Fitting a nanobody to a Pantoea LprI family protein

The nanobody covers a mostly helical patch of its target, a lysozyme inhibitor LprI family protein from Pantoea, where aromatic and aliphatic side chains lie among polar ones. Nothing here was tested in a laboratory: the structures and every effect on binding are a model's predictions.

Target: MYGSQKKLGEQYAGIVVDTQRNWLKFRDGQCHLEAFAAKEGSNPYDFTTNLCIYRMDTERTAVLKLLPY

Starting nanobody: QVQLVESGGGSVQAGGSLRLSCAASGYTVSTNINGWFRQAPGKEREGVAALVAPANLYYYADSVKGRFTVSLDNAKNTVYLQMNSLKPEDTALYYCAATSNYYFSPTTSRNIDYWGQGTQVTVSA

Folding the sequences together gives this model.
């Protein structure tokens, strides 16, 4: 019983980690698209990228709070 | 109900300084995005500076970086634009802008919810 509960907890945690890894790739791709028209390293590029990251991370945090466990 | 009231504009010689103020009501500056735009006659409105207060994220156009500083005073619900080392090219009508839309773009004026009426800044050679 104890080992079974630990294994289920580890399985759940593994799915969370994999999901977050994939989500980070999606976020970075999305924010690259939003900043695409600006030159990399420029003020507009940096601002747009960082605002996109802030927005998406904020929304993601709210979604993660809804998860069981 | 949201009002943005600019003040602090005026005439100044090149090299001088001005501080623009944007007093907000019906809208909280410390929890939103605030920006400054300007428009000279015959030109498109351009983004000058912006502050995303919750993210502590700043924007400055290349033409003003190092000379202009955006800041806020939460107690007065007011946003400032400190303009130093002013040049004749800075002559324009300056607008305060505000939004809660995080798709905001300081270069295209997209997704701005509120605009002030503008305050004139004139810099003589």
């Amino acid at each position: 019983m104890y080992g079974s509960q630990k294994k289920l907890g580890e399985q759940y945690a593994g799915i969370v980690v994999d999901t977050q890894r994939n989500w980070l790739k999606f976020r970075d791709g999305q924010c690259h698209l939003e900043a695409f028209a600006a030159k990399e390293g420029s003020n507009p590029y940096d601002f747009t990228t960082n605002l996109c990251i802030y927005r998406m991370d904020t929304e993601r945090t709210a979604v993660l709070k809804l998860l069981p466990y | 109900q949201v009002q943005l009231v600019e003040s602090g504009g005026g005439s100044v010689q090149a090299g001088g300084s001005l501080r623009l103020s944007c007093a907000a009501s019906g809208y909280t500056v410390s929890t939103n995005i605030n920006g400054w735009f300007r428009q000279a006659p015959g030109k498109e409105r351009e983004g000058v500076a912006a502050l995303v207060a919750p993210a502590n994220l700043y924007y400055y156009a290349d033409s003003v970086k190092g000379r202009f500083t955006v800041s806020l005073d939460n107690a007065k619900n007011t946003v400032y634009l400190q303009m130093n080392s002013l040049k004749p090219e800075d002559t324009a009508l300056y607008y305060c802008a505000a939004t809660s839309n995080y798709y905001f773009s300081p270069t295209t004026s997209r997704n701005i919810d509120y605009w002030g009426q503008g305050t004139q800044v004139t810099v003589s050679a």

Residues are numbered sequentially along each chain, without an antibody scheme. Each round changes the nanobody and is compared with the best design so far, initially the starting sequence.

Problem: Val52 in CDR2 rests on target Phe47 and Leu51, and Tyr102 in CDR3 on target Leu51, Tyr54 and Arg55. What follows from changing valine 52 to isoleucine and tyrosine 102 to histidine?

Solution: The pair is expected to hurt badly and is dropped. No reliable binding arrangement emerges, so crowding by isoleucine and poorer coverage by histidine are only guesses.

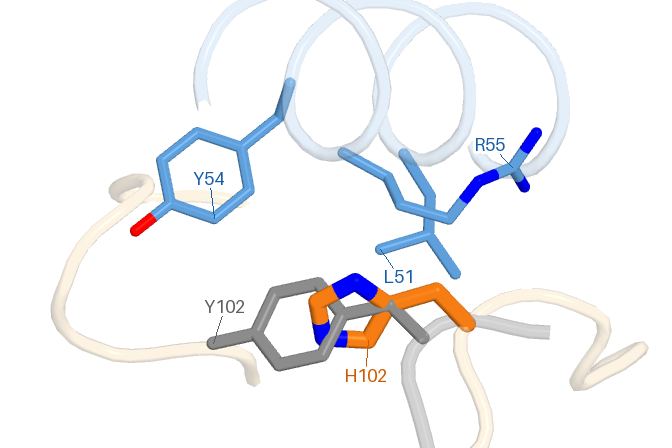
Tyrosine 102 to histidine beside target Leu51, Tyr54 and Arg55, with the old side chain gray, the new orange and target residues blue. Dashes in these pictures mark polar contacts in a single prediction; the text counts only contacts that most of the models share.

Problem: Ile33 in CDR1 grazes target Leu51, and Pro54 in CDR2 grazes target Tyr54. In CDR3, Tyr103 lies against target Arg55, and Phe104 against target Phe47 and Leu51. What about isoleucine 33 to valine, proline 54 to lysine, tyrosine 103 to serine and phenylalanine 104 to isoleucine?

Solution: These are expected to help, and all four carry forward. Val33 still grazes target Leu51, Lys54 settles on target Tyr54, Ser103 hydrogen-bonds to target Glu34, and Ile104 keeps target Leu51. The new contacts may outweigh losses, including framework Lys65's hydrogen bond to target Asn43, but no single change can be credited.

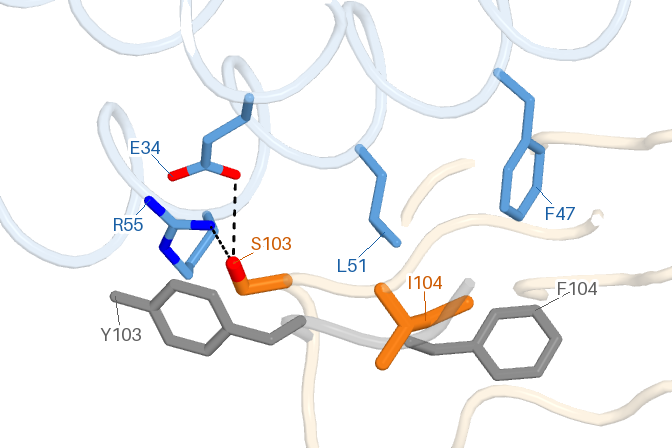
Phenylalanine 104 to isoleucine and tyrosine 103 to serine, with target Glu34, Phe47, Leu51 and Arg55.

Problem: In CDR2, Leu57 covers target Phe47, Asn50 and Leu51, Tyr58 brushes target Phe47, and Tyr59 spans target Asn43, Pro44 and Phe47. Tyr102 now also makes a backbone hydrogen bond to target Arg55. How do leucine 57 to valine, tyrosine 58 to aspartate, tyrosine 59 to alanine and tyrosine 102 to lysine fare?

Solution: The set is expected to hurt severely and is discarded. The model cannot place it reliably, probably because so much nonpolar surface disappears.

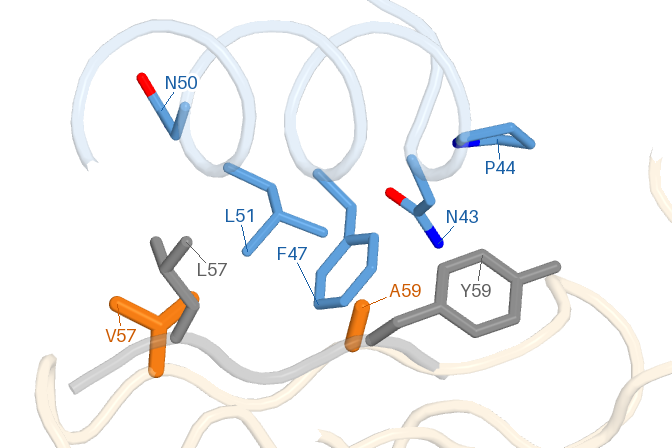
Leucine 57 to valine and tyrosine 59 to alanine, overlaid on the earlier pose beside target Asn43, Pro44, Phe47, Asn50 and Leu51.

Problem: Ile104 touches target Leu51, and Pro106 sits on target Pro44 and Phe47. What comes of isoleucine 104 to phenylalanine with proline 106 to alanine?

Solution: This is expected to hurt and is not kept. Phe104 trades target Leu51 for Phe47, Ala106 retains only target Pro44, and Lys54 and Ser103 lose their contacts. Without proline's stiffness, the loop may shift.

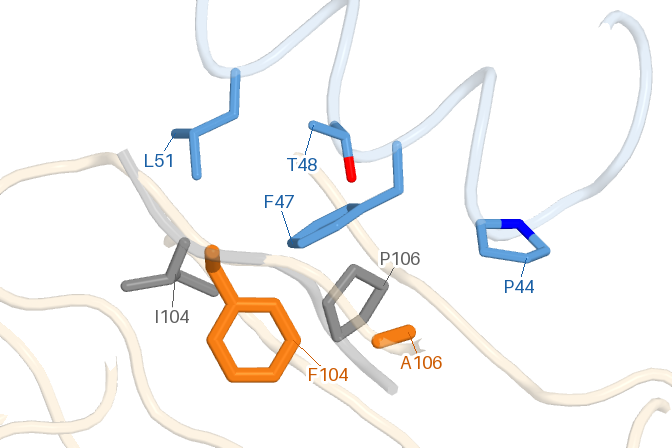
Proline 106 to alanine and isoleucine 104 to phenylalanine, with target Pro44, Phe47, Thr48 and Leu51.

Problem: Ser103 bonds to target Glu34, and Thr107 meets target Pro44. What do serine 103 to tyrosine and threonine 107 to isoleucine do?

Solution: They are expected to hurt, so both go. Ile107 adds target Ala37 and Ala38, but Tyr103 swaps the hydrogen bond for contact with target Arg55, and Lys54 leaves target Tyr54. Those losses may outweigh the added packing.

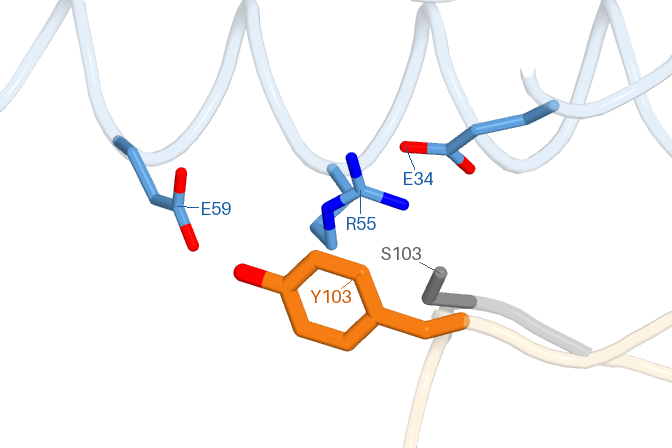
Serine 103 to tyrosine, with target Glu34, Arg55 and Glu59.

Problem: Ala55 in CDR2 nestles against target Tyr54, and Tyr59 against target Asn43, Pro44 and Phe47. What happens with alanine 55 to leucine and tyrosine 59 to tryptophan?

Solution: Expect these to hurt greatly; neither stays. No dependable complex is predicted, and either larger side chain might overfill its space.

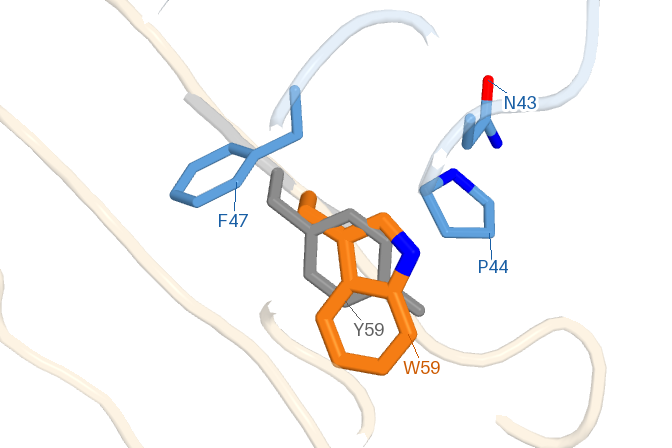
Tyrosine 59 to tryptophan, with target Asn43, Pro44 and Phe47.

Problem: Val52 rests on target Phe47 and Leu51, while Ser105 in CDR3 skims target Thr48. What about valine 52 to alanine and serine 105 to isoleucine?

Solution: The pair is expected to help and joins the best design so far. Ile105 covers target Ala35, Ala37 and Thr48, whose methyl groups suit a nonpolar partner. Ala52 only brushes its old neighbors, perhaps making room, since Val33 now packs against both and Ile104 gains target Phe47.

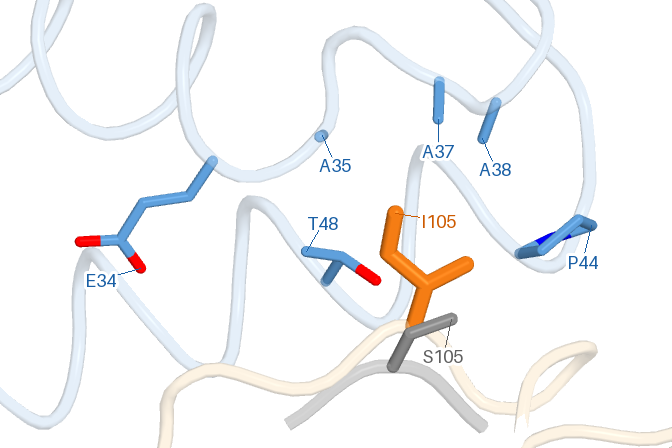
Serine 105 to isoleucine, with target Glu34, Ala35, Ala37, Ala38, Pro44 and Thr48.

Problem: Asn32 in CDR1 has no lasting contact, and Tyr58 brushes target Phe47. What is the effect of asparagine 32 to tyrosine and tyrosine 58 to arginine?

Solution: Little difference is expected, and neither is adopted. Both positions stay peripheral, which probably explains it, although Ile104 loses target Leu51 and Ile105 loses target Ala37.

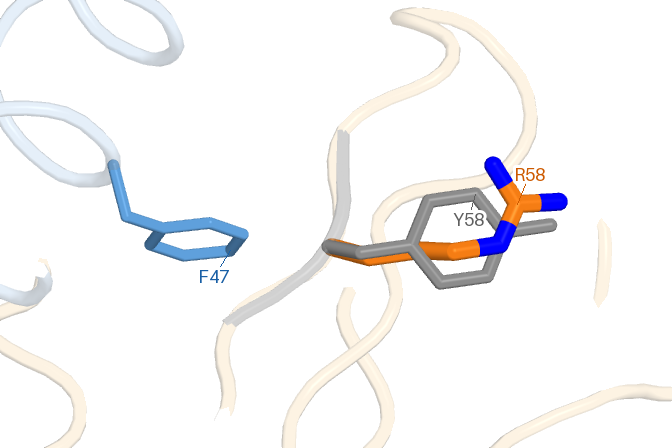
Tyrosine 58 to arginine, with target Phe47.

Problem: Asn56 in CDR2 has no steady partner either. How does asparagine 56 to glycine fare alongside tyrosine 58 to arginine?

Solution: Predicted binding is about the same, so the design stands. Gly56 stays clear, Arg58 skims target Phe47, and Ile105 loses target Ala37. Neither changed side chain seems to bear much load.

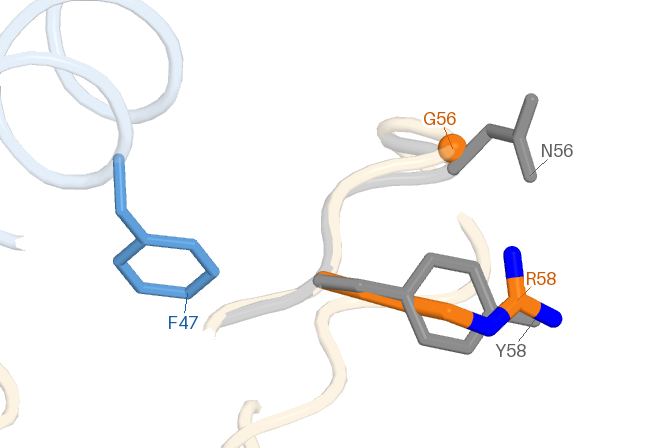
Tyrosine 58 to arginine and asparagine 56 to glycine, with target Phe47.

Problem: Ala50 in CDR2 and Tyr59 both press on target Phe47. What follows from alanine 50 to valine and tyrosine 59 to glutamate?

Solution: These are expected to hurt sharply and are rejected. No trustworthy placement results. Valine may crowd the target's ring, or glutamate may bring charge where a flat surface fits.

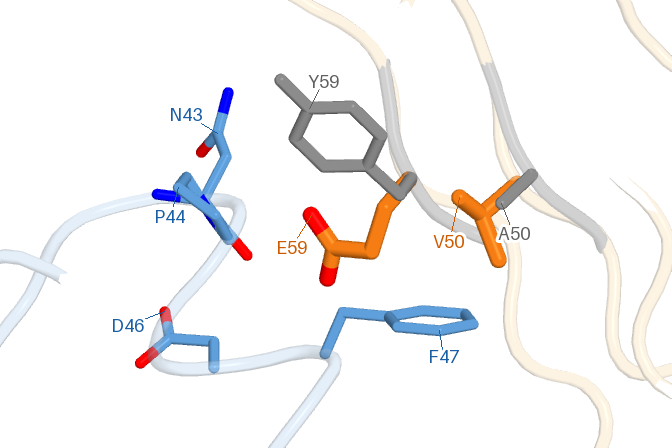
Tyrosine 59 to glutamate and alanine 50 to valine, overlaid on the earlier pose beside target Asn43, Pro44, Asp46 and Phe47.

Problem: Lys54 leans on target Tyr54, and Tyr58 grazes target Phe47. What do lysine 54 to glutamate and tyrosine 58 to arginine do?

Solution: They are expected neither to help nor to hurt, and are left out. Both contacts persist, suggesting that the carbon stretch of side chain 54 matters more than its charge.

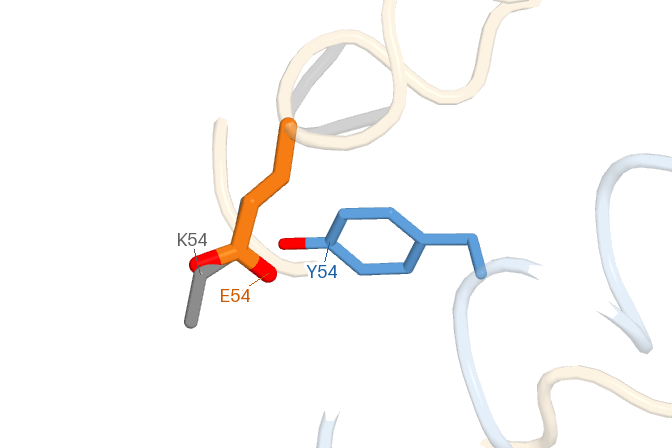
Lysine 54 to glutamate, with target Tyr54.

Problem: Ala55 meets target Tyr54, Tyr102 covers target Leu51, Tyr54 and Arg55, Ser103 bonds to target Glu34, and Ile105 covers the target's alanine patch. What about alanine 55 to valine, tyrosine 102 to arginine, serine 103 to tyrosine and isoleucine 105 to serine?

Solution: The combination is expected to hurt heavily and is abandoned. With no credible complex, causes are uncertain, though arginine beside target Arg55 could be repelled.

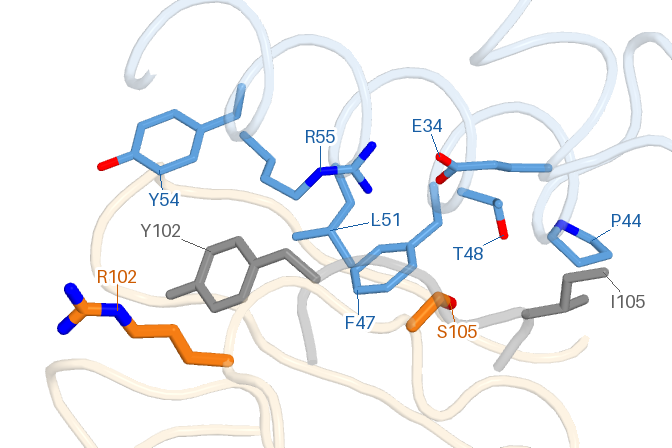
Isoleucine 105 to serine and tyrosine 102 to arginine, overlaid on the earlier pose beside target Glu34, Pro44, Phe47, Thr48, Leu51, Tyr54 and Arg55.

Problem: Tyr59 spans target Asn43, Pro44 and Phe47. Ile104 touches target Phe47 and Leu51, with a backbone hydrogen bond to target Thr48. How do tyrosine 59 to lysine and isoleucine 104 to arginine fare?

Solution: Together they are expected to hurt badly and are set aside. The binding arrangement becomes uncertain, plausibly because burying charges around target Phe47 is costly.

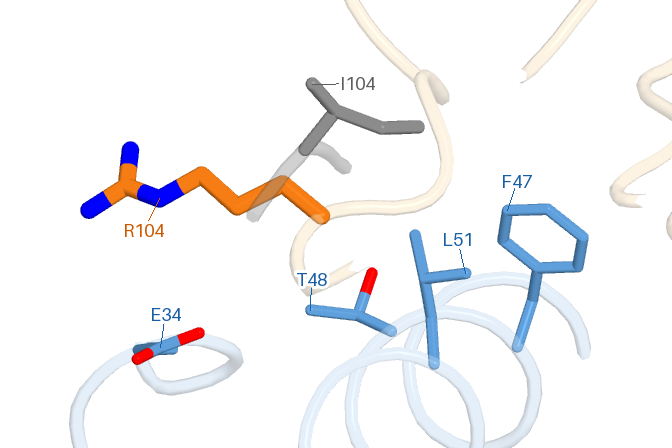
Isoleucine 104 to arginine, overlaid on the earlier pose beside target Glu34, Phe47, Thr48 and Leu51.

Problem: Tyr59 lies over target Asn43, Pro44 and Phe47, and Tyr102 over target Leu51, Tyr54 and Arg55. What happens with tyrosine 59 to phenylalanine and tyrosine 102 to isoleucine?

Solution: This is expected to hurt, and the tyrosines stay. Phe59 keeps its partners, but Ile102 holds only target Arg55, and Val33 and Ile104 lose target Leu51. Uncovering that leucine is a likely cost, though the missing hydroxyl at 59 could matter too.

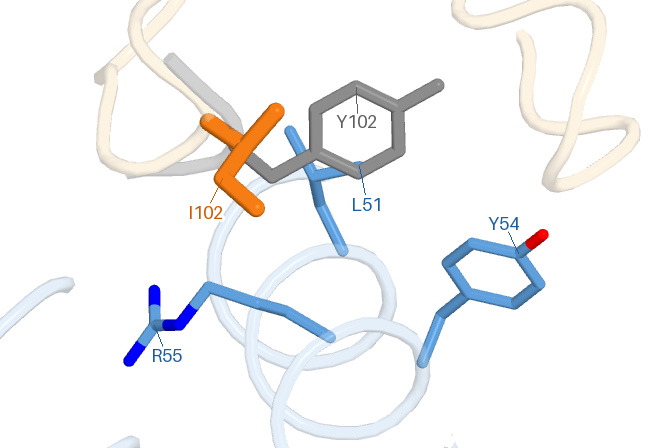
Tyrosine 102 to isoleucine, with target Leu51, Tyr54 and Arg55.

Problem: Ala50, Leu57 and Pro106 surround target Phe47, and Lys54 rests on target Tyr54. What comes of alanine 50 to valine, lysine 54 to valine, leucine 57 to alanine and proline 106 to phenylalanine?

Solution: The four are expected to hurt severely, and none is retained. No convincing complex emerges, perhaps because the pocket around target Phe47 is reshaped on several sides.

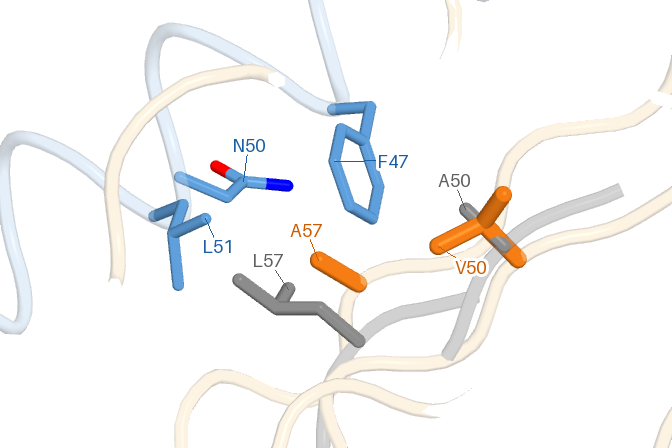
Leucine 57 to alanine and alanine 50 to valine, with target Phe47, Asn50 and Leu51.

Problem: Ser103 bonds to target Glu34, and Ile105 covers target Ala35, Ala37 and Thr48. What about serine 103 to lysine and isoleucine 105 to asparagine?

Solution: They are expected to hurt greatly and are dropped. Lys103 lies against like-charged target Arg55 instead of reaching Glu34, Asn105 merely skims target Glu34, Ala37 and Thr48, and Val33 loses target Phe47. Both polar and nonpolar fit probably suffer.

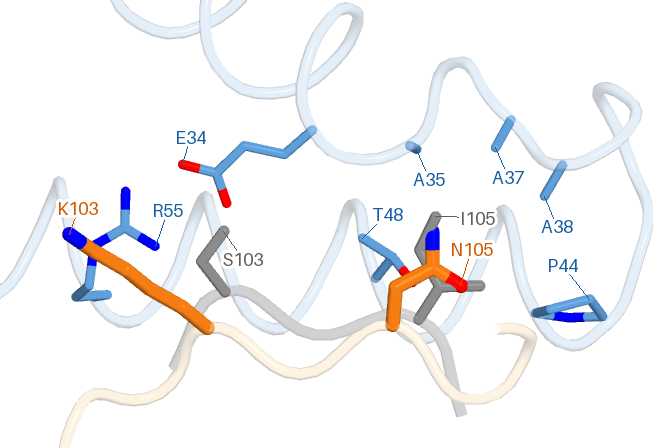
Isoleucine 105 to asparagine and serine 103 to lysine, with target Glu34, Ala35, Ala37, Ala38, Pro44, Thr48 and Arg55.

The best design overall combines the changes from rounds two and seven. It is predicted to bind far better than the start, with moderate confidence in its interface.

Final nanobody: QVQLVESGGGSVQAGGSLRLSCAASGYTVSTNVNGWFRQAPGKEREGVAALAAKANLYYYADSVKGRFTVSLDNAKNTVYLQMNSLKPEDTALYYCAATSNYSIIPTTSRNIDYWGQGTQVTVSA

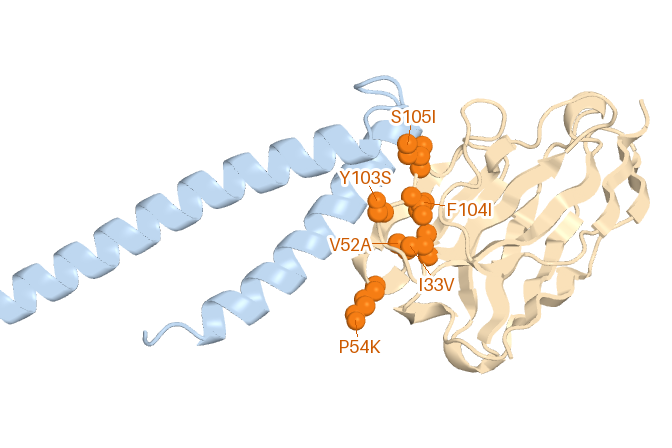
The whole final complex, with the target pale blue, the nanobody pale orange and side chains that differ from the start as orange spheres.

The predictions favor a close nonpolar fit around target Phe47 and Leu51, supplied by nanobody Val33, Leu57, Ile104 and Pro106, with small residues at 50 and 52. They favor tyrosines at 59, over target Asn43, Pro44 and Phe47, and at 102, over target Leu51, Tyr54 and Arg55. At the edges, they prefer alanine at 55 against target Tyr54, serine at 103 for target Glu34, and isoleucine at 105 for target Ala35, Ala37 and Thr48. Framework Tyr60 and Asp62, never varied, hydrogen-bond to target Asn43.

Nanobody positions 32, 56 and 58 look more tolerant, and 54 accepts either charge. Since changes always came in groups, the warnings are inferences: avoid charge at 59 and 102 through 104, extra bulk at 50, 52 and 55, shorter side chains at 57, and polar ones at 105.